Engineer: The target is a DUF3303 domain-containing protein, possibly just one domain of it. The site spans several strands and the helices and loops beside them, and the binder is an antibody Fv, numbered sequentially along each chain.

Target: MTNRIKFIWDFHGPNGKPTAEHHIKHLGEFVEAKNLQNTILGVEQITPNHHIAFLVVDKELMDSLRAILKPNRGQYYEEE

Starting design: VH: QVQLVQSGAEVKKPGASVKVSCKASGYKFRNYPINWMRQAPGQGLEWMGWIDFAWEETTYADKFQGRVTFTLDTSISTAYMELSRLRSDDTAVYYCARGLDYHVPQAIGYWGQGTLVTVSS VL: DVVMTQSPLSLPVTLGQPASISCRSSQSVNDKYNGAYLHWYLQKPGQSPQLLIYLASNRASGVPDRFSGSGSGTDFTLKISRVEAEDVGVYYCMQSLTAPYTFGQGTKLEIK

Computed backbone of the complex, before any changes:
């Protein structure tokens, strides 16, 4: 069974949304350049002053990708 | 409902070890770090560290490094804190706690009821 | 370690009057986007701490709106607009930007 992990970047304050959106563009470029499979990208508003960018990847890639991408935290991605 | 239920009070002699359990319910146990704090009688709160199953990381406050061990048994949704080489100044109420939610995991939002550990000769 | 200093340490208050508690950190507890990882707890007698305010100014679920938090950087304030008998206990600020997470020494609120 393949587990996936959701990498999370936290962006606080009034500029959180545009910063998260900008970060997602960079993550998308990385995903394409490395030809990563089974990924999900997105931005989510937690509160008006807290947005996240996220990248879901296969758990087996966690160590190598977090060293490169330096997300703030991660959680197991809830499948369905 | 998120609940953290801890093991009962313990009395130990100096030099012994204690292992406190913390059983979680009402949430996805693997996805939230467990923090450990303590509070000596009549004193303030002191963070001891945390353990994060999903991120595969454990952090101990420097003061406790080498004497404390955090472990998890995810099959029964239970966290453990073991403190060795006990001294009388380890007498305290020990708490396990979880972050508020996936929004702000660094805000400690759910606390166990506490476990009194008394160290006396 | 980030040192959290609370003032006052003892706070006698008349019922129905406002109360204010200060928390100062030895270094900024803001992240890179000006969010402050500063939280407030109330420990009622004989109970575990309970979260009141997170990220300086957000009330936790179920916390009455008479509680408010403000501040950024190194200086933070918890205010209670009208103190009630159930507000008695020890109030702690806590930072969680940098491990080890650290608490203020506590402010004991009492009804006089």
């Amino acid at each position: 069974m393949t587990n996936r992990i959701k990498f999370i970047w936290d962006f606080h304050g009034p500029n959180g949304k545009p910063t998260a959106e900008h970060h997602i563009k960079h993550l998308g470029e990385f995903v394409e350049a490395k030809n990563l499979q089974n990924t999900i990208l997105g931005v989510e508003q937690i509160t008006p002053n807290h947005h996240i960018a996220f990248l879901v990847v296969d758990k087996e890639l966690m160590d190598s990708l977090r060293a490169i991408l330096k997300p703030n935290r991660g959680q197991y991605y809830e499948e369905e | 409902q998120v609940q953290l239920v801890q093991s009962g009070a313990e009395v130990k002699k100096p030099g012994a070890s204690v292992k406190v359990s913390c059983k979680a319910s009402g949430y996805k146990f693997r996805n939230y770090p467990i923090n450990w704090m303590r509070q000596a009688p009549g004193q303030g709160l002191e963070w001891m560290g945390w353990i994060d199953f999903a991120w595969e990381e454990t952090t101990y406050a420097d003061k406790f490094q080498g004497r404390v061990t955090f472990t998890l048994d995810t099959s029964i949704s239970t966290a453990y804190m073991e403190l060795s080489r006990l001294r009388s100044d380890d007498t305290a109420v020990y708490y396990c706690a979880r972050g508020l939610d996936y929004h702000v995991p660094q805000a400690i939002g759910y606390w166990g009821q506490g476990t009194l550990v008394t160290v006396s000769s | 370690d980030v040192v959290m200093t609370q003032s006052p340490l003892s706070l006698p208050v008349t019922l129905g009057q406002p109360a204010s508690i200060s928390c100062r950190s030895s270094q900024s507890v803001n992240d890179k986007y000006n969010g402050a990882y500063l939280h407030w707890y109330l420990q009622k007698p004989g109970q575990s701490p309970q979260l009141l305010i997170y990220l300086a100014s957000n009330r936790a679920s179920g916390v009455p709106d008479r509680f408010s938090g403000s501040g950024s950087g190194t200086d933070f304030t918890l205010k209670i607009s009208r103190v009630e008998a159930e507000d008695v206990g020890v109030y702690y600020c806590m930072q969680s930007l940098t491990a080890p997470y650290t608490f203020g020494q506590g402010t004991k609120l009492e009804i006089k």

Analyst: Every structure and binding change here is a computational prediction rather than an observation. I label binder residues VH or VL; the others are the target's.

Engineer: What does VH Ala54Gln do?

Analyst: Predicted affinity falls sharply. This CDR-H2 alanine rests against Tyr76, and the glutamine candidate has no reliable pose. A long, polar side chain may fit poorly there.

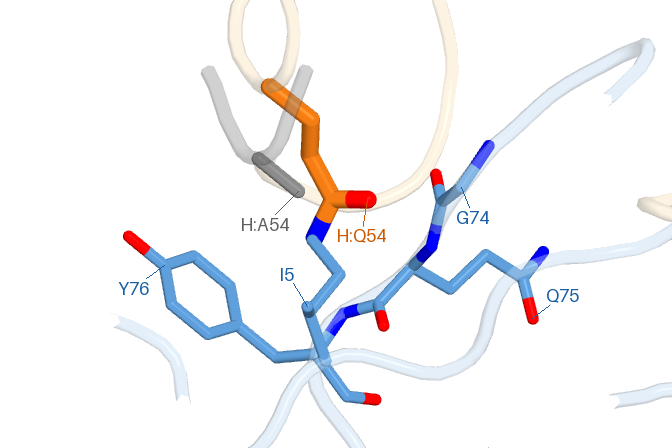
VH Ala54Gln near Ile5, Gly74, Gln75 and Tyr76, with the old side chain gray, the new one orange and target residues blue. Each close-up shows one of several predicted models, with close polar atoms joined by dashes; the text goes by what most predictions agree on, which may be fewer bonds.

Engineer: And VH Asn31Lys with VH Tyr102Glu?

Analyst: A predicted loss. VH Asn31, in CDR-H1, hydrogen-bonds with Gln75, Glu78 and the Tyr76 backbone. VH Tyr102, in CDR-H3, lies against Gln75 and bonds to Arg73 through its own backbone. The candidate's placement is uncertain, and it cannot separate the two edits.

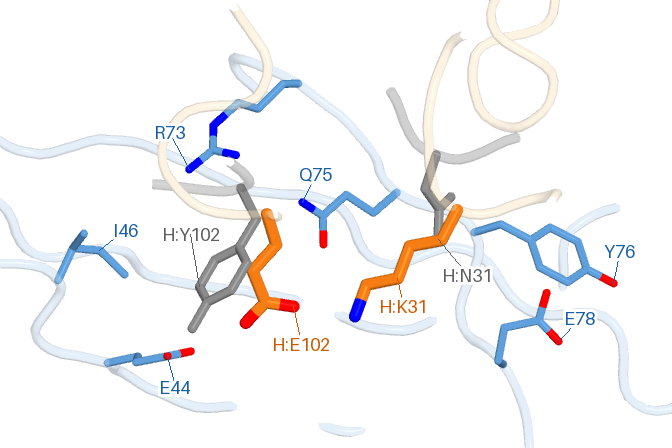
VH Tyr102Glu and VH Asn31Lys with Arg73, Gln75, Tyr76 and Glu78.

Engineer: What about VL Tyr33Arg?

Analyst: Predicted affinity holds level, so the start remains the running best. The CDR-L1 tyrosine only grazes Asp10, Phe11 and His12, while arginine settles against Gly13 to no evident advantage.

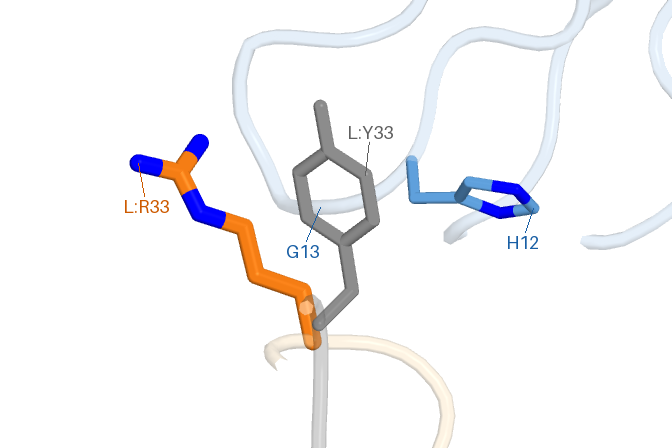
VL Tyr33Arg near His12 and Gly13, with the old binder laid onto the new pose.

Engineer: VH Lys28Arg together with VH Trp55Glu?

Analyst: A large predicted loss. VH Lys28, in CDR-H1, touches only Glu78, but VH Trp55, in CDR-H2, nestles among Ile5, Phe7, Met62, Arg66, Pro71, Arg73 and Gly74. No dependable pose emerges. Losing the big ring is the likelier cause, though both residues change.

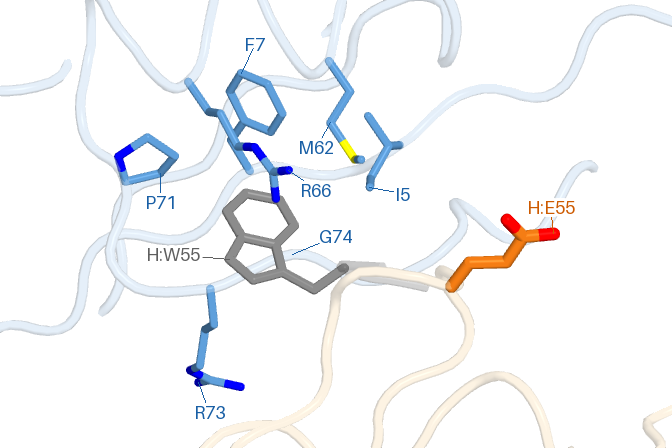
VH Trp55Glu laid onto the earlier pose, among residues including Phe7, Met62 and Arg66.

Engineer: And VH Trp55Glu with VL Tyr37Leu?

Analyst: Predicted affinity again falls steeply, and the new contacts are unresolved. VL Tyr37, in CDR-L1, scarcely reaches His12. Suspicion rests on the shared edit, since a charged carboxylate is a poor substitute for an indole against nonpolar side chains.

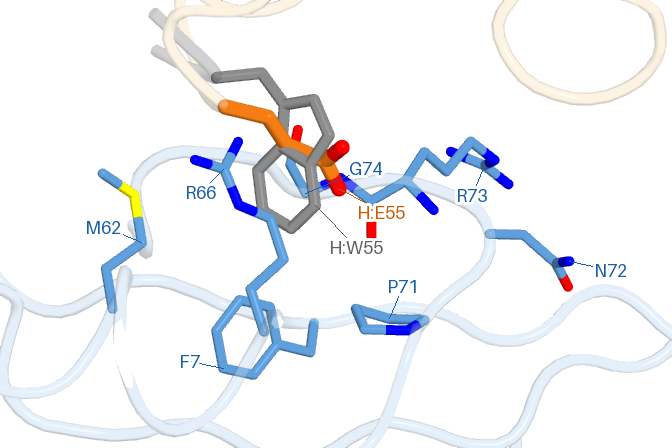
VH Trp55Glu with Phe7, Met62, Arg66 and Pro71.

Engineer: How does VH Asn31Lys fare alone?

Analyst: It is predicted to diminish binding, so it could account for the loss in its earlier pairing. There is no trustworthy pose, but lysine is longer and its side chain cannot accept hydrogen bonds, so it probably cannot reproduce the amide's fit along Gln75 and Tyr76.

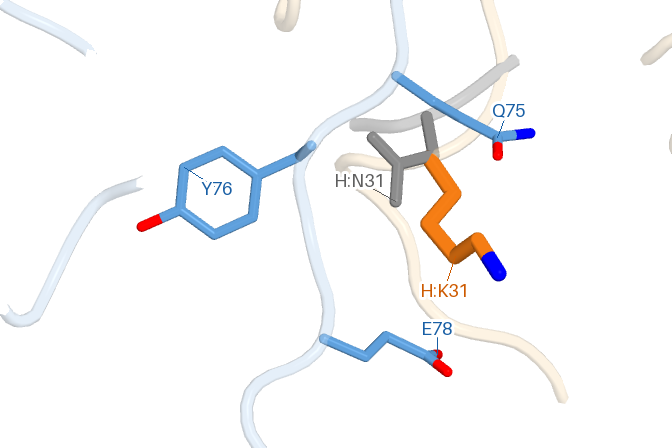
VH Asn31Lys beside Gln75, Tyr76 and Glu78.

Engineer: And VH Lys28Arg alone?

Analyst: Predicted affinity is essentially unchanged. Both positive side chains lie against Glu78. That points further to VH Trp55Glu as the damaging half of their pair.

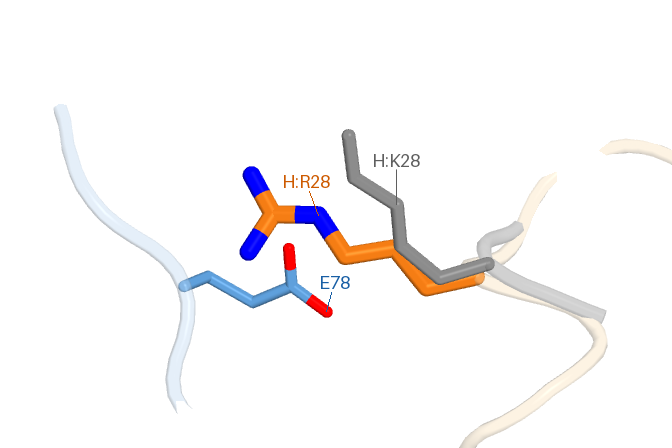
VH Lys28Arg next to Glu78.

Engineer: What comes of VH Lys28Ser with VH Tyr102Asp?

Analyst: A predicted gain, and both edits enter the running best. Serine nearly lets go of Glu78. Aspartate replaces the tyrosine's contacts with a salt bridge to Arg73, a hydrogen bond to Gln75 and a backbone hydrogen bond to His50. Nearby, VH His103 shifts from Ile46 to Thr47, and both its backbone and VL Asn34 gain hydrogen bonds to His12. This polar network plausibly explains the gain, but neither edit is isolated.

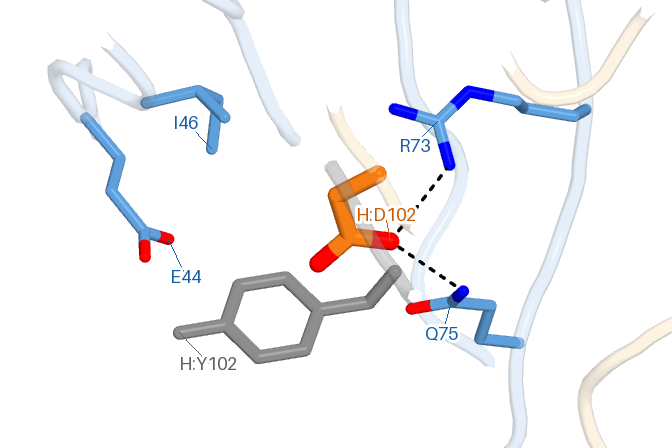
VH Tyr102Asp with Glu44, Ile46, Arg73 and Gln75.

Engineer: On that design, VH Ala54Val?

Analyst: Predicted affinity rises, and valine carries forward. Where alanine meets only Tyr76, valine also reaches Ile5, Gly74 and Gln75. Its compact, nonpolar branch seems to fill space that glutamine cannot use. VH Trp55 loses a backbone hydrogen bond to Arg66, while VH Glu56 parts from Met62 and from Asp63, perhaps easing repulsion between the two acids.

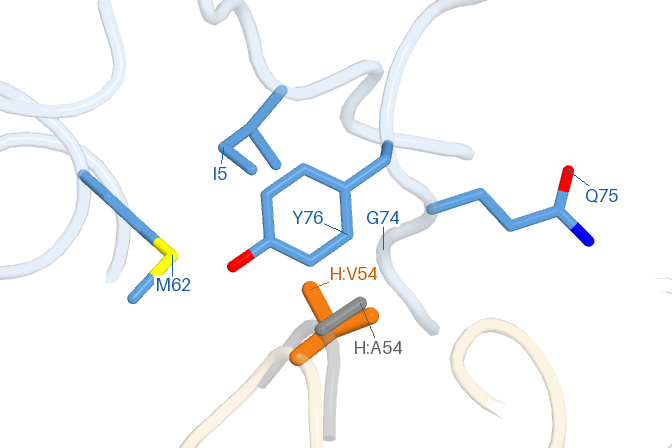
VH Ala54Val among Ile5, Met62, Gly74, Gln75 and Tyr76.

Engineer: What does VH Asn31Lys do in this setting?

Analyst: It brings a large predicted loss. Asparagine here fits against Gln75 and Tyr76 and hydrogen-bonds to the latter's backbone. Lysine presumably disrupts that, although the candidate cannot be placed with confidence.

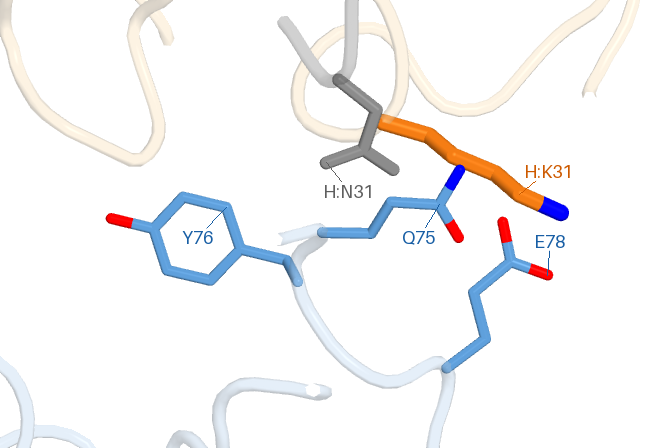
VH Asn31Lys with Gln75, Tyr76 and Glu78.

Engineer: VH Val104Pro?

Analyst: It is predicted to boost binding and joins the running best. The contacts do not explain why: valine merely brushes His12, proline has no lasting contact, and VH His103 loses Thr47. Proline restricts the backbone, so it might steady CDR-H3 in a useful shape.

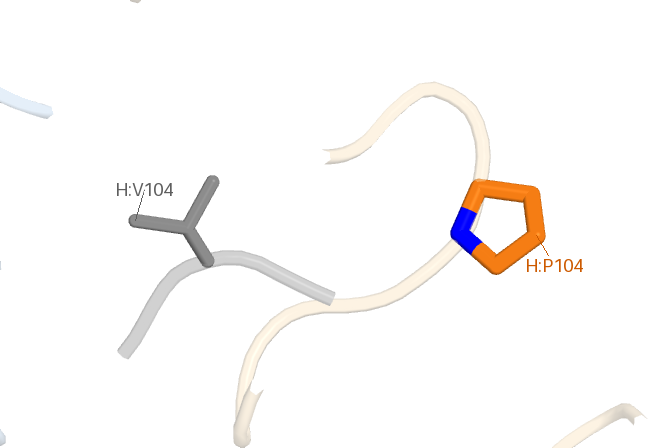
VH Val104Pro, with the old binder laid onto the new pose and no target residue close enough to draw.

Engineer: How about VH Asp101Thr?

Analyst: Predicted affinity falls, so aspartate stays. Either residue at this CDR-H3 position only skims Arg73, leaving the cause unclear. The negative charge may attract that arginine from a distance or support the loop.

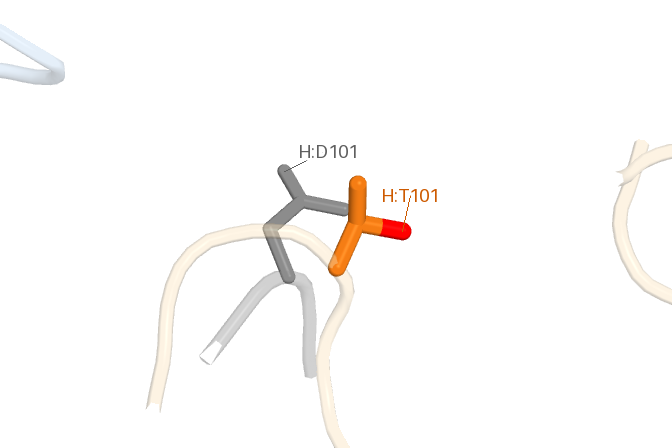
VH Asp101Thr, with no target residue close enough to draw.

Engineer: VH Asn31Lys combined with VH Val54Ala?

Analyst: The predicted loss is large. Lysine gives up the bond to the Tyr76 backbone and makes only glancing contact with Gly74, Gln75 and Glu78. Alanine keeps just Gln75 among valine's partners. Both positions lose Tyr76, so both may contribute.

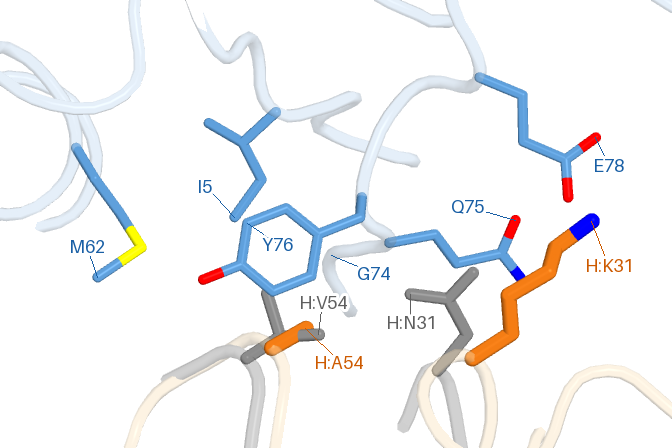
VH Val54Ala and VH Asn31Lys with Ile5, Gly74, Gln75, Tyr76 and Glu78.

Engineer: And VH Asn31Lys with the valine left in place?

Analyst: Predicted affinity still falls sharply, and no convincing pose forms. Valine's packing apparently cannot make up for losing asparagine's hold on Gln75 and Tyr76.

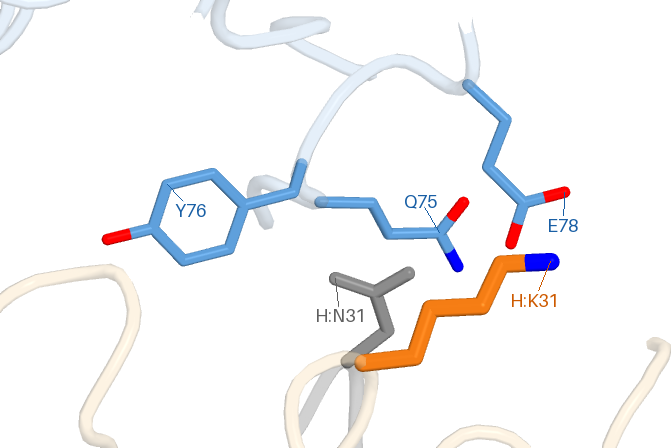
VH Asn31Lys near Gln75, Tyr76 and Glu78.

Engineer: What about VH Val54Leu?

Analyst: That is predicted to diminish binding. Leucine keeps valine's partners and adds Met62, but VH Trp55 loses Pro71 and VH Glu56 loses its salt bridge to Lys59. The extra bulk seems to displace its neighbours in the loop.

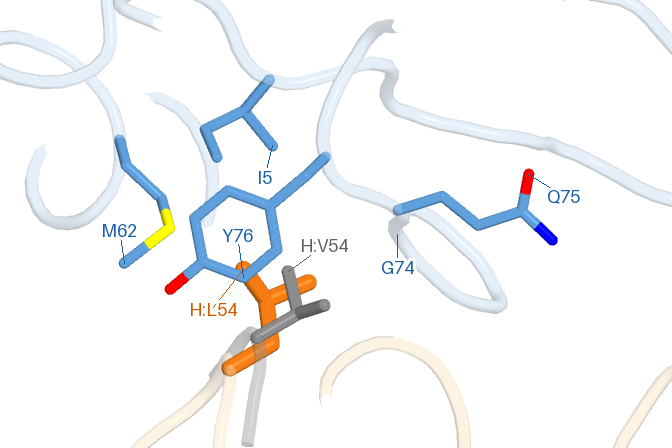
VH Val54Leu among Ile5, Met62, Gly74, Gln75 and Tyr76.

Engineer: And VH Asp102Asn?

Analyst: Predicted affinity stays about the same, and aspartate is retained. In the running best it now hydrogen-bonds to His12 and His50, without the earlier salt bridge. Asparagine instead leans on Ile46 and bonds to Arg73 through its own backbone, which suggests the charge is dispensable.

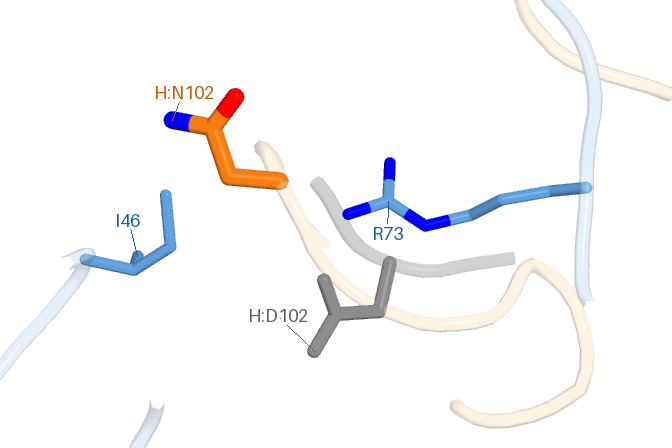
VH Asp102Asn near Ile46 and Arg73, with the old binder laid onto the new pose.

Engineer: Which design is best overall?

Analyst: The one carrying VH Lys28Ser, VH Ala54Val, VH Tyr102Asp and VH Val104Pro. It has a confidently modelled interface and a large predicted gain over the start.

Final design: VH: QVQLVQSGAEVKKPGASVKVSCKASGYSFRNYPINWMRQAPGQGLEWMGWIDFVWEETTYADKFQGRVTFTLDTSISTAYMELSRLRSDDTAVYYCARGLDDHPPQAIGYWGQGTLVTVSS VL: DVVMTQSPLSLPVTLGQPASISCRSSQSVNDKYNGAYLHWYLQKPGQSPQLLIYLASNRASGVPDRFSGSGSGTDFTLKISRVEAEDVGVYYCMQSLTAPYTFGQGTKLEIK

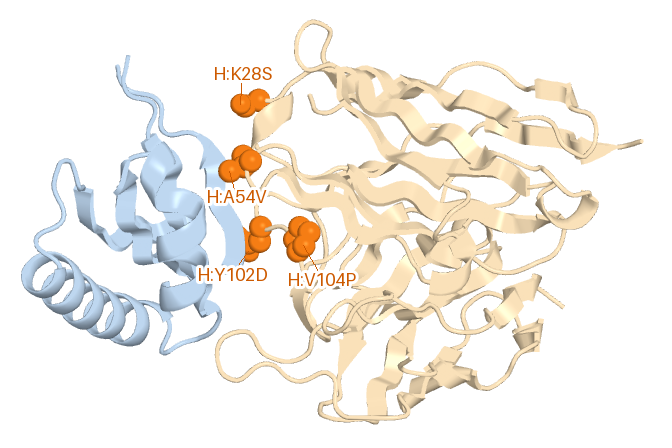
The whole final complex, with the target pale blue, the binder pale orange and side chains that differ from the start as orange spheres.

Engineer: So what does this target want from a binder?

Analyst: The predictions favor a nonpolar core in CDR-H2: a large aromatic at VH 55 against Phe7, Met62 and Pro71, and a compact valine at VH 54 against Ile5 and Gly74 through Tyr76. Beside it, they favor the short amide of VH Asn31 on the Tyr76 backbone. In CDR-H3 they favor aspartate at VH 101 and proline at VH 104, and accept either aspartate or asparagine at VH 102.

Around that core, VH Glu56 and VH Glu57 form salt bridges to Lys59 and Arg66 respectively, and VL Tyr33 and VL Asn34 hydrogen-bond with His12, though no candidate isolates the worth of those bonds. The predictions argue against lysine at VH 31, glutamine or leucine at VH 54, threonine at VH 101 and, from paired edits only, glutamate at VH 55.